# An antibody Fv against the EIIA domain of multiphosphoryl transfer protein 2

A loop phenylalanine, just past the end of a helix, marks this site on the PTS EIIA type-2 domain of Escherichia coli multiphosphoryl transfer protein 2.

Target: PLVTAECITLESDWRSKEEVLKGMTDNLLLAGRCRYPRKLEADLWAREAVFSTGLGFSFAIPHSKSEHIEQSTISVARLQAPVRWGDDEAQFIIMLTLNKHAAGDQHMRIFSRLARRIMHEEFRNALVNAASADAIASLLQHE

Starting Fv: VH: QVQLVQSGAEVKKPGASVKVSCKAFGYTFTDYSLHWVRQAPGQGLEWVGWISPDGDFSNYAQKFQGRVTMTRDTSISTAYMELSRLRSDDTAVYYCARVGSIRTGNTIWGQGTMVTVSS VL: DIQMTQSPSSVSASVGDRVTIACRASESLSDNLNWYQQRPGKAPQLLIYAASSLQSGVPSRFSGSGSGTDFTLTINSLQPEDFATYYCQQALELPLTFGGGTKLEIK

The two are predicted to dock like this:
Amino acid sequence: PLVTAECITLESDWRSKEEVLKGMTDNLLLAGRCRYPRKLEADLWAREAVFSTGLGFSFAIPHSKSEHIEQSTISVARLQAPVRWGDDEAQFIIMLTLNKHAAGDQHMRIFSRLARRIMHEEFRNALVNAASADAIASLLQHE
Amino acid sequence: QVQLVQSGAEVKKPGASVKVSCKAFGYTFTDYSLHWVRQAPGQGLEWVGWISPDGDFSNYAQKFQGRVTMTRDTSISTAYMELSRLRSDDTAVYYCARVGSIRTGNTIWGQGTMVTVSS
Amino acid sequence: DIQMTQSPSSVSASVGDRVTIACRASESLSDNLNWYQQRPGKAPQLLIYAASSLQSGVPSRFSGSGSGTDFTLTINSLQPEDFATYYCQQALELPLTFGGGTKLEIK
Repeated sequence: PLVTAECITLESDWRSKEEVLKGMTDNLLLAGRCRYPRKLEADLWAREAVFSTGLGFSFAIPHSKSEHIEQSTISVARLQAPVRWGDDEAQFIIMLTLNKHAAGDQHMRIFSRLARRIMHEEFRNALVNAASADAIASLLQHE
Repeated sequence: QVQLVQSGAEVKKPGASVKVSCKAFGYTFTDYSLHWVRQAPGQGLEWVGWISPDGDFSNYAQKFQGRVTMTRDTSISTAYMELSRLRSDDTAVYYCARVGSIRTGNTIWGQGTMVTVSS
Repeated sequence: DIQMTQSPSSVSASVGDRVTIACRASESLSDNLNWYQQRPGKAPQLLIYAASSLQSGVPSRFSGSGSGTDFTLTINSLQPEDFATYYCQQALELPLTFGGGTKLEIK
């Protein structure tokens, strides 16, 4: 599955975009979804270099299609305090890492759908106020 | 005011190296990546490479691999591009650029640095 | 690498005309496409990002449309200051790649 509680971090004390991306890719290693987290991190930074991924509303969706993610994953970090994200701040991070060989053109569809859902205040509030990683995973699962 | 100010024009002979600087004003230098893009006289835009905000990650276009190095000095908010083993077809205006975001745009370019390579 | 093909390479038009510039990508970009204006002797300036979003401070006579592989920049009611070269740029992945440019000459 794309979403697993193992890759959802609540109450994170990461204090910068750098710490967020490094920590979230480390979590993918620990979940068995990535063997080389620094190479995955490099792919995420390369994508950020094209255009920063802040969405407003304190949300960001860093994303990459990468050969260094073994199984496509949506990861989440809910931070204790917002961090700088280009022109924006972000406190709720949804990171999309898609396997380059399996994803085809799906990553843009997944990104677009997720970004569209985040524009709805009800959905944002549900994510921000969720009581557990499992609740967040349920909110992000597509039927 | 957000701006990028580059070093002055350079004239070099084939085989030499050039180091172009790009100093940032009006924003937090360590929050943004920087790109270098060049433009030969009368030609289009060609991406040279990029460097991450803290300098830990960079990529260069294949044709420059092995000849270009991008660095940054965060204490003076300045990025550098050094191109070695210059050839006459490296004659171009070299721009630094801070790319913006998917939400707001806001890509900012330096004024450009003319590098002329001639015998 | 994503190749960007831009047409026409040049166009002559009169003040007040409507001008359309096309850009085609070798693979789908969704809406990850930027347009730049470059006046003679100056650095490029961002006009449009995300295919159709107008950069702050850019006159409303500029508009962008398209998605996927085919994109269009339109200038309605051309003004003398619009004399420039226009570039599209894919904003999906590195290396950043640009169209070959369209030089707009005012009659």

Numbering is sequential along each chain and follows no antibody scheme. All structures and binding effects here are model predictions, and experiments might show otherwise.

Initially, the light chain surrounds that phenylalanine, target F51. Heavy-chain CDR-H2 lies against the target helix around W45, CDR-H3 pairs with the backbone of target S52, and CDR-H1 reaches target R84 and D87.

## The helix face and neighbouring loops

The heavy-chain S33→F + heavy-chain S101→L + light-chain L94→I change is predicted to hurt binding severely. The original residues contact target A49, S52 and the A46/V50 pair, respectively. The mutant cannot be placed reliably, so crowding at the two serine positions is only a possible cause.

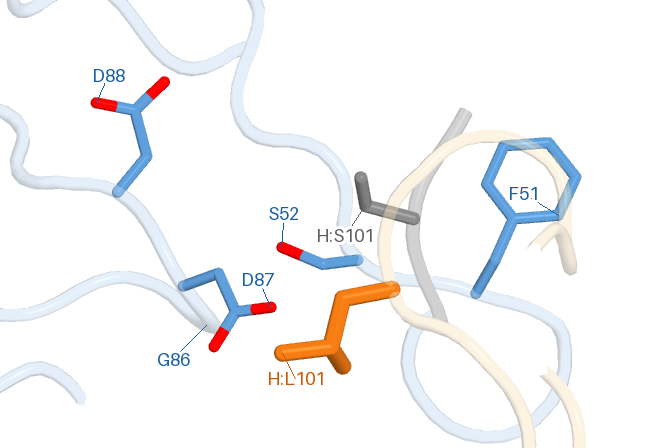
Heavy-chain S101→L, with the old side chain gray, the new one orange, and target residues including S52 and D87 blue. Throughout, dashed lines are the polar contacts of just the one model drawn; a bond that most other predictions lack is treated as absent in the text.

With the parent sequence as the baseline, heavy-chain F57→Y leaves predicted affinity about level. Both rings rest against target E41, A42 and W45. The added hydroxyl hydrogen-bonds to E41, perhaps only replacing bonds to water, and the edit is not kept.

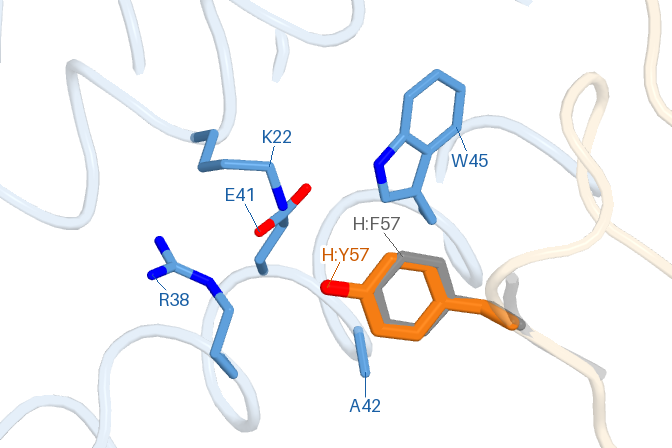
Heavy-chain F57→Y beside target E41, A42 and W45.

With heavy-chain Y32→H + D54→N + F57→Y, the Fv is predicted to bind more tightly, and this mutant becomes the parent sequence. Heavy-chain H32 keeps the hydrogen bond to target D87, although heavy-chain T104 and N106 lose theirs. Heavy-chain Y57 again bonds to target E41, and the asparagine removes a negative charge near target E18. Reduced repulsion may contribute, but no edit can be credited alone.

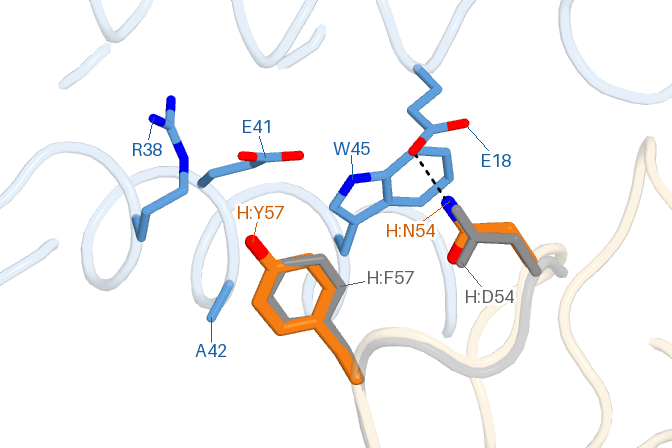
Heavy-chain F57→Y and D54→N near target E18, E41 and W45.

The heavy-chain P53→M + heavy-chain S101→F + light-chain L92→F change greatly weakens modelled binding. The methionine adds target K17 to the proline's contact with W45, heavy-chain F101 extends past target S52 to G86 and D87, and the light-chain F92 backbone bonds to target R47. However, heavy-chain R103 loses its salt bridge to target D88, suggesting that added bulk displaces CDR-H3.

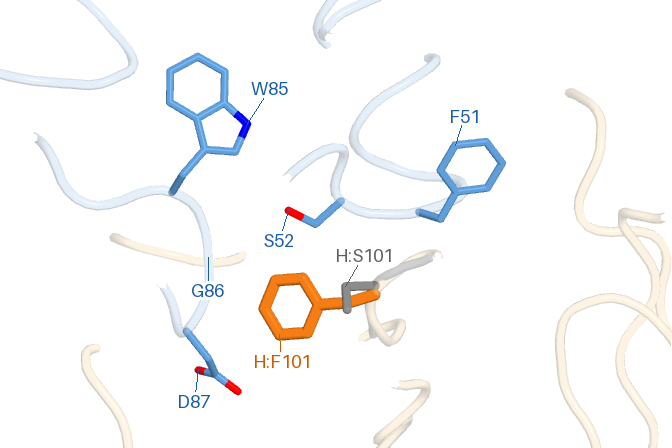
Heavy-chain S101→F beside target S52, G86 and D87.

Relative to the parent sequence, heavy-chain W50→I + heavy-chain R98→Y + light-chain L94→A sharply lowers predicted affinity. In the parent, the tryptophan covers target W45, A46 and A49, the arginine pairs with target D87, and the leucine meets target A46 and V50. No dependable arrangement emerges for the mutant, plausibly because it gives up both hydrophobic cover and a charge pair.

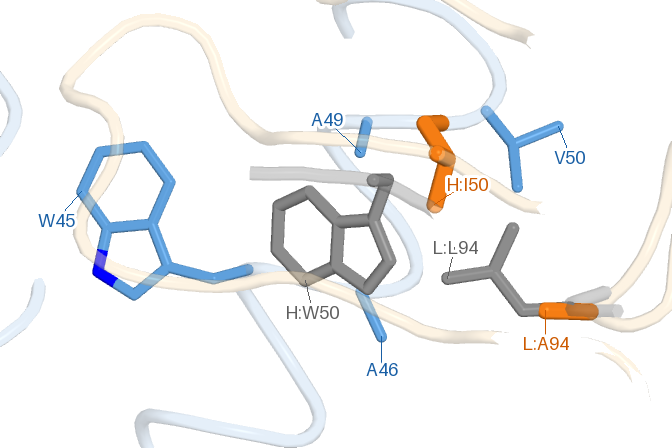
Heavy-chain W50→I and light-chain L94→A with target W45, A46, A49 and V50.

## The target's F51 loop and charged flank

With heavy-chain D31→N + heavy-chain R103→Y + light-chain L94→I, the Fv is expected to bind far more loosely. The new heavy-chain residues retain their packing but lose the salt bridges to target R84 and D88, respectively. The isoleucine reaches target A46 but no longer V50. Any of these losses could contribute.

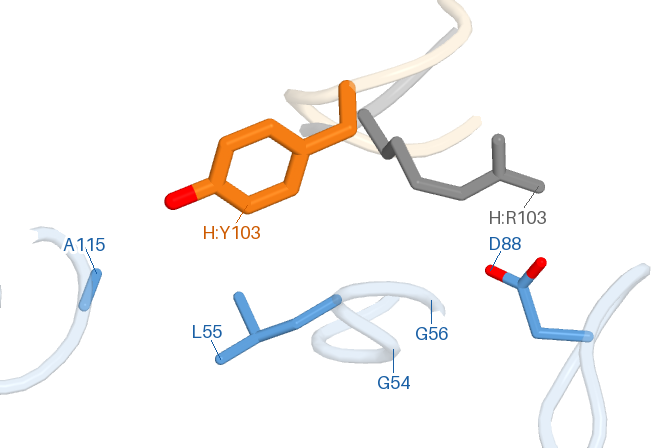
Heavy-chain R103→Y near target L55 and D88.

The heavy-chain N54→Q + heavy-chain I102→W + light-chain N34→L change is roughly neutral for predicted binding and is not retained. The glutamine makes fuller contact with target E18, as does the leucine with target F51. The tryptophan keeps target F51 and L55 but gives up T53 and the backbone bond to S52, so gains and losses may cancel.

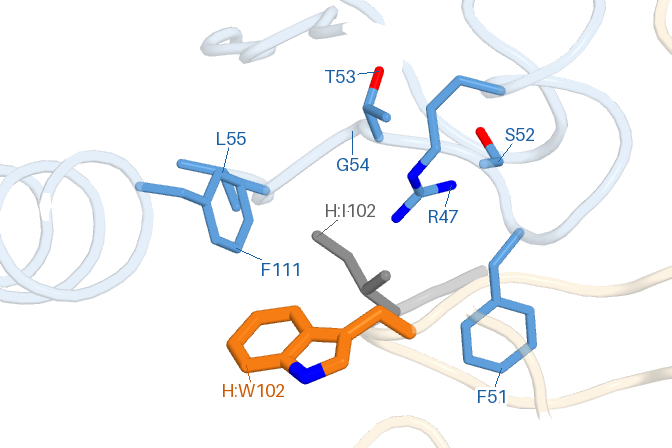
Heavy-chain I102→W among target F51, S52, T53 and L55.

Against the parent sequence, heavy-chain D56→R + V99→R + I102→L greatly lowers computed affinity. Heavy-chain R56 gains a salt bridge to target E18 but sits near the positive target K22. Heavy-chain R99 only grazes target A49 and V50, which the valine contacted. Heavy-chain positions 100 and 102 both lose their backbone bonds to target S52, suggesting disrupted loop pairing.

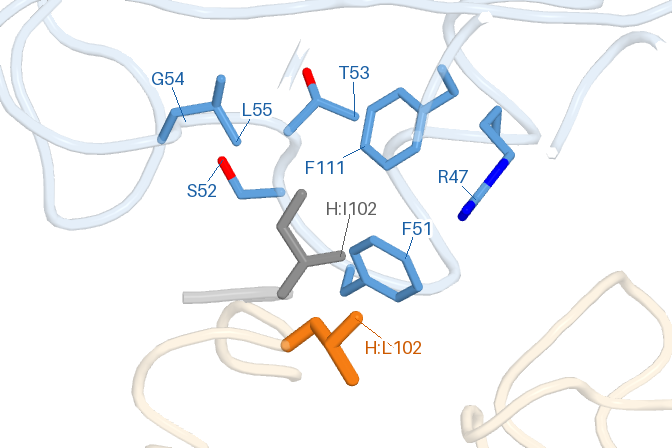
Heavy-chain I102→L beside target F51, S52, T53 and L55.

With heavy-chain V99→Y + heavy-chain G100→I + light-chain L92→Y, modelled binding is far looser. Heavy-chain Y99 scarcely reaches target A49 and V50, and the isoleucine lacks the glycine's backbone bond to target S52. Light-chain Y92 exchanges contact with target M108 for a backbone bond to R47. Close loop pairing may need the glycine, although this mutant does not isolate it.

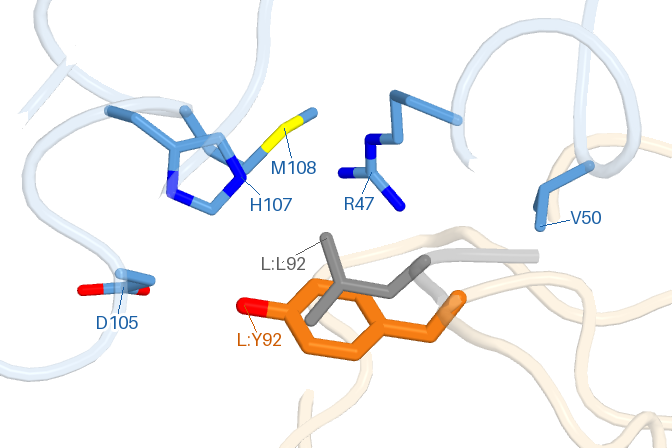
Light-chain L92→Y near target R47 and M108.

The heavy-chain D31→Y change hurts predicted binding. The tyrosine still lies against target R84 but loses the salt bridge and the contact with target G86. A ring appears to be a poor substitute for a complementary charge here.

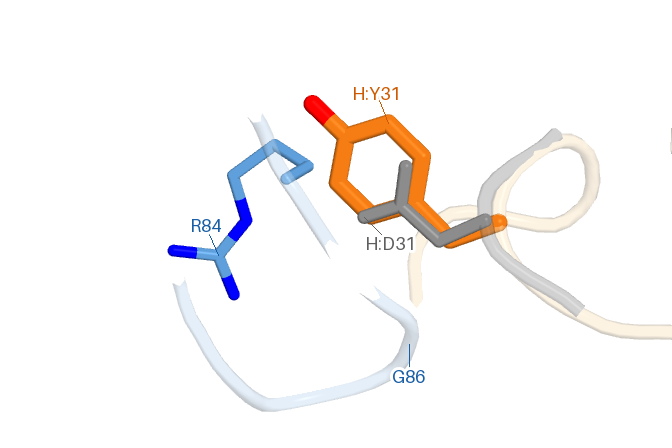
Heavy-chain D31→Y with target R84 and G86.

Compared with the parent sequence, heavy-chain W50→I + I102→L + R103→T sharply lowers expected affinity. The edits remove the large ring on the target helix, reshape the side chain at target F51 and delete the charge facing target D88. The mutant's placement is too uncertain to assign new contacts.

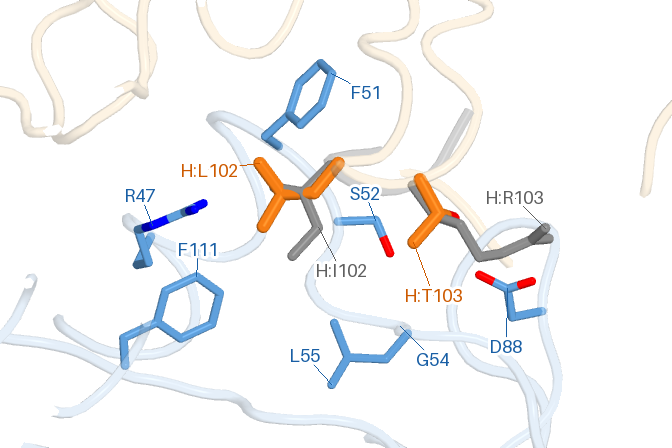
Heavy-chain I102→L and R103→T near target F51, L55 and D88.

## The hydrophobic surface at target L55, M108 and F111

With heavy-chain R103→L + light-chain D31→E + light-chain N32→F, the Fv is predicted to bind slightly more tightly, and all three edits pass into the parent sequence. The leucine keeps contact with target L55 without the salt bridge to D88, while the glutamate only brushes target S112. The phenylalanine meets target F51, M108 and F111, where asparagine hardly reached M108. This hydrophobic contact plausibly supplies the small gain.

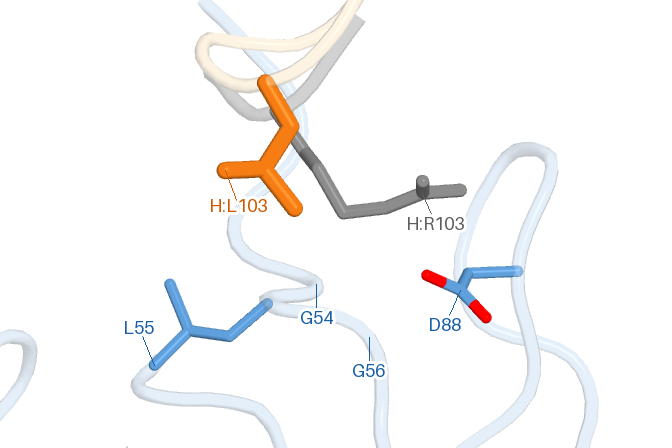
Heavy-chain R103→L beside target L55 and D88.

The heavy-chain N54→D + heavy-chain L103→R + light-chain E31→D change is about neutral for modelled binding and is not kept. The salt bridge to target D88 returns, as does the like charge near target E18, and the faint contact with target S112 disappears. These effects may be small or may offset each other. Light-chain F32 remains, consistent with a role in the preceding gain.

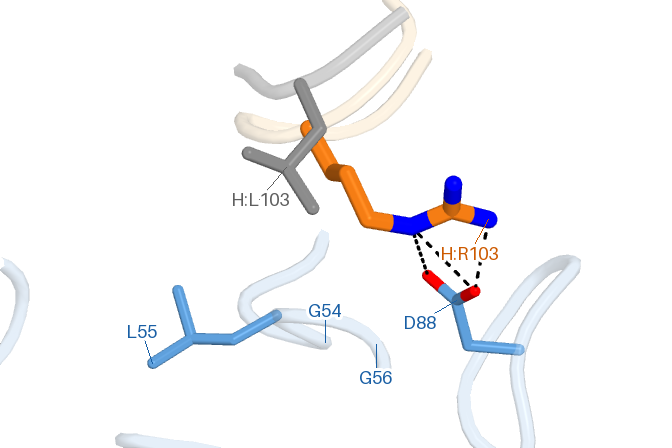
Heavy-chain L103→R beside target L55 and D88.

With the parent sequence as the baseline, heavy-chain I102→L keeps predicted affinity about level, and isoleucine stays. Leucine retains target F51 and adds F111 and a backbone bond to S52, while light-chain F32 loses target M108. Either hydrophobic shape seems acceptable.

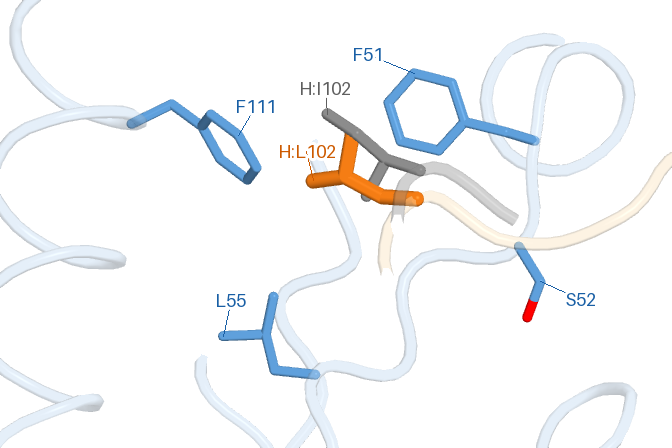
Heavy-chain I102→L among target F51, S52 and F111.

## CDR-H3 along target A49 to S52

With heavy-chain S33→N + R98→K + S101→N, the Fv is expected to bind more loosely. Heavy-chain N33 adds a hydrogen bond to the target E48 backbone, and the lysine preserves the salt bridge to target D87. Heavy-chain N101 trades contact with target S52 for bonds to target G54 and D88. The contacts do not readily explain the decline.

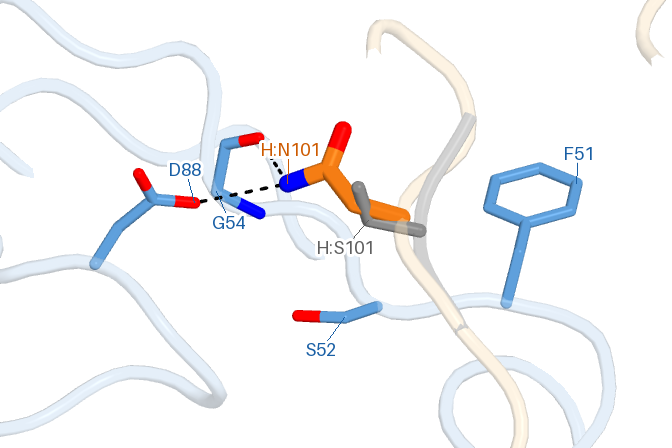
Heavy-chain S101→N near target S52, G54 and D88.

The heavy-chain V99→E change helps predicted binding and joins the parent sequence. In the preceding parent, valine only skims target A49, V50 and F51, whereas glutamate settles against A49. Heavy-chain I102 regains target T53 and its backbone bond to S52, and light-chain N34 replaces light-chain F32 against target F51. No new salt bridge appears, so the benefit may come from better seating of the loop.

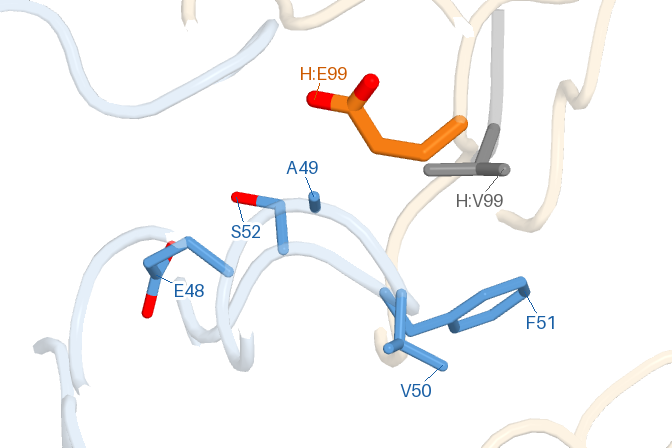
Heavy-chain V99→E beside target A49, V50 and F51.

Relative to this parent sequence, heavy-chain S101→F greatly lowers computed affinity and is not kept. The ring adds target G86 and D87 to the serine's contact with S52. However, heavy-chain D31 now lies near the like-charged target D87, and light-chain Y49 and L92 lose target F51 and M108, respectively. The ring probably wedges the interface out of position.

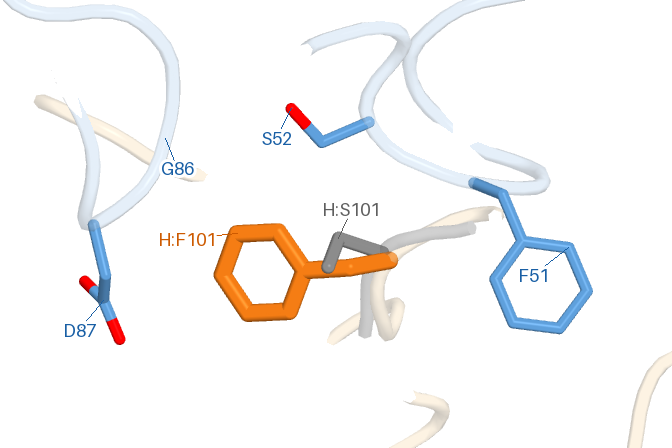
Heavy-chain S101→F with target S52, G86 and D87.

## The whole interface

The best design carries heavy-chain Y32→H + D54→N + F57→Y + V99→E + R103→L and light-chain D31→E + N32→F. It is predicted to bind far better than the starting Fv, with a confidently modelled interface.

Best design: VH: QVQLVQSGAEVKKPGASVKVSCKAFGYTFTDHSLHWVRQAPGQGLEWVGWISPNGDYSNYAQKFQGRVTMTRDTSISTAYMELSRLRSDDTAVYYCAREGSILTGNTIWGQGTMVTVSS VL: DIQMTQSPSSVSASVGDRVTIACRASESLSEFLNWYQQRPGKAPQLLIYAASSLQSGVPSRFSGSGSGTDFTLTINSLQPEDFATYYCQQALELPLTFGGGTKLEIK

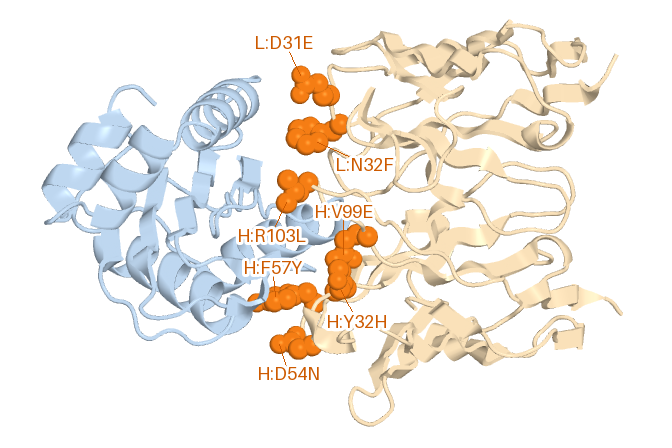
The final complex, with the target pale blue, the Fv pale orange and side chains that differ from the start as orange spheres.

The predictions favor a CDR-H3 that pairs with the backbone of target S52, using small residues at heavy-chain 100 and 101 and a hydrophobic one at 102 against target F51. Single edits support glutamate over valine at heavy-chain 99, serine over phenylalanine at heavy-chain 101, and aspartate over tyrosine at heavy-chain 31, opposite target R84.

Less directly, combined edits favor heavy-chain W50 and light-chain L94 on the target helix, heavy-chain R98 opposite target D87, and an aromatic light-chain residue 32 against target M108 and F111. Heavy-chain 103 can meet target L55 with either leucine or arginine. The predictions argue against bulky residues at heavy-chain 99 to 101, against shrinking the side chains that cover the helix, and against adding peripheral contacts at the expense of the central fit.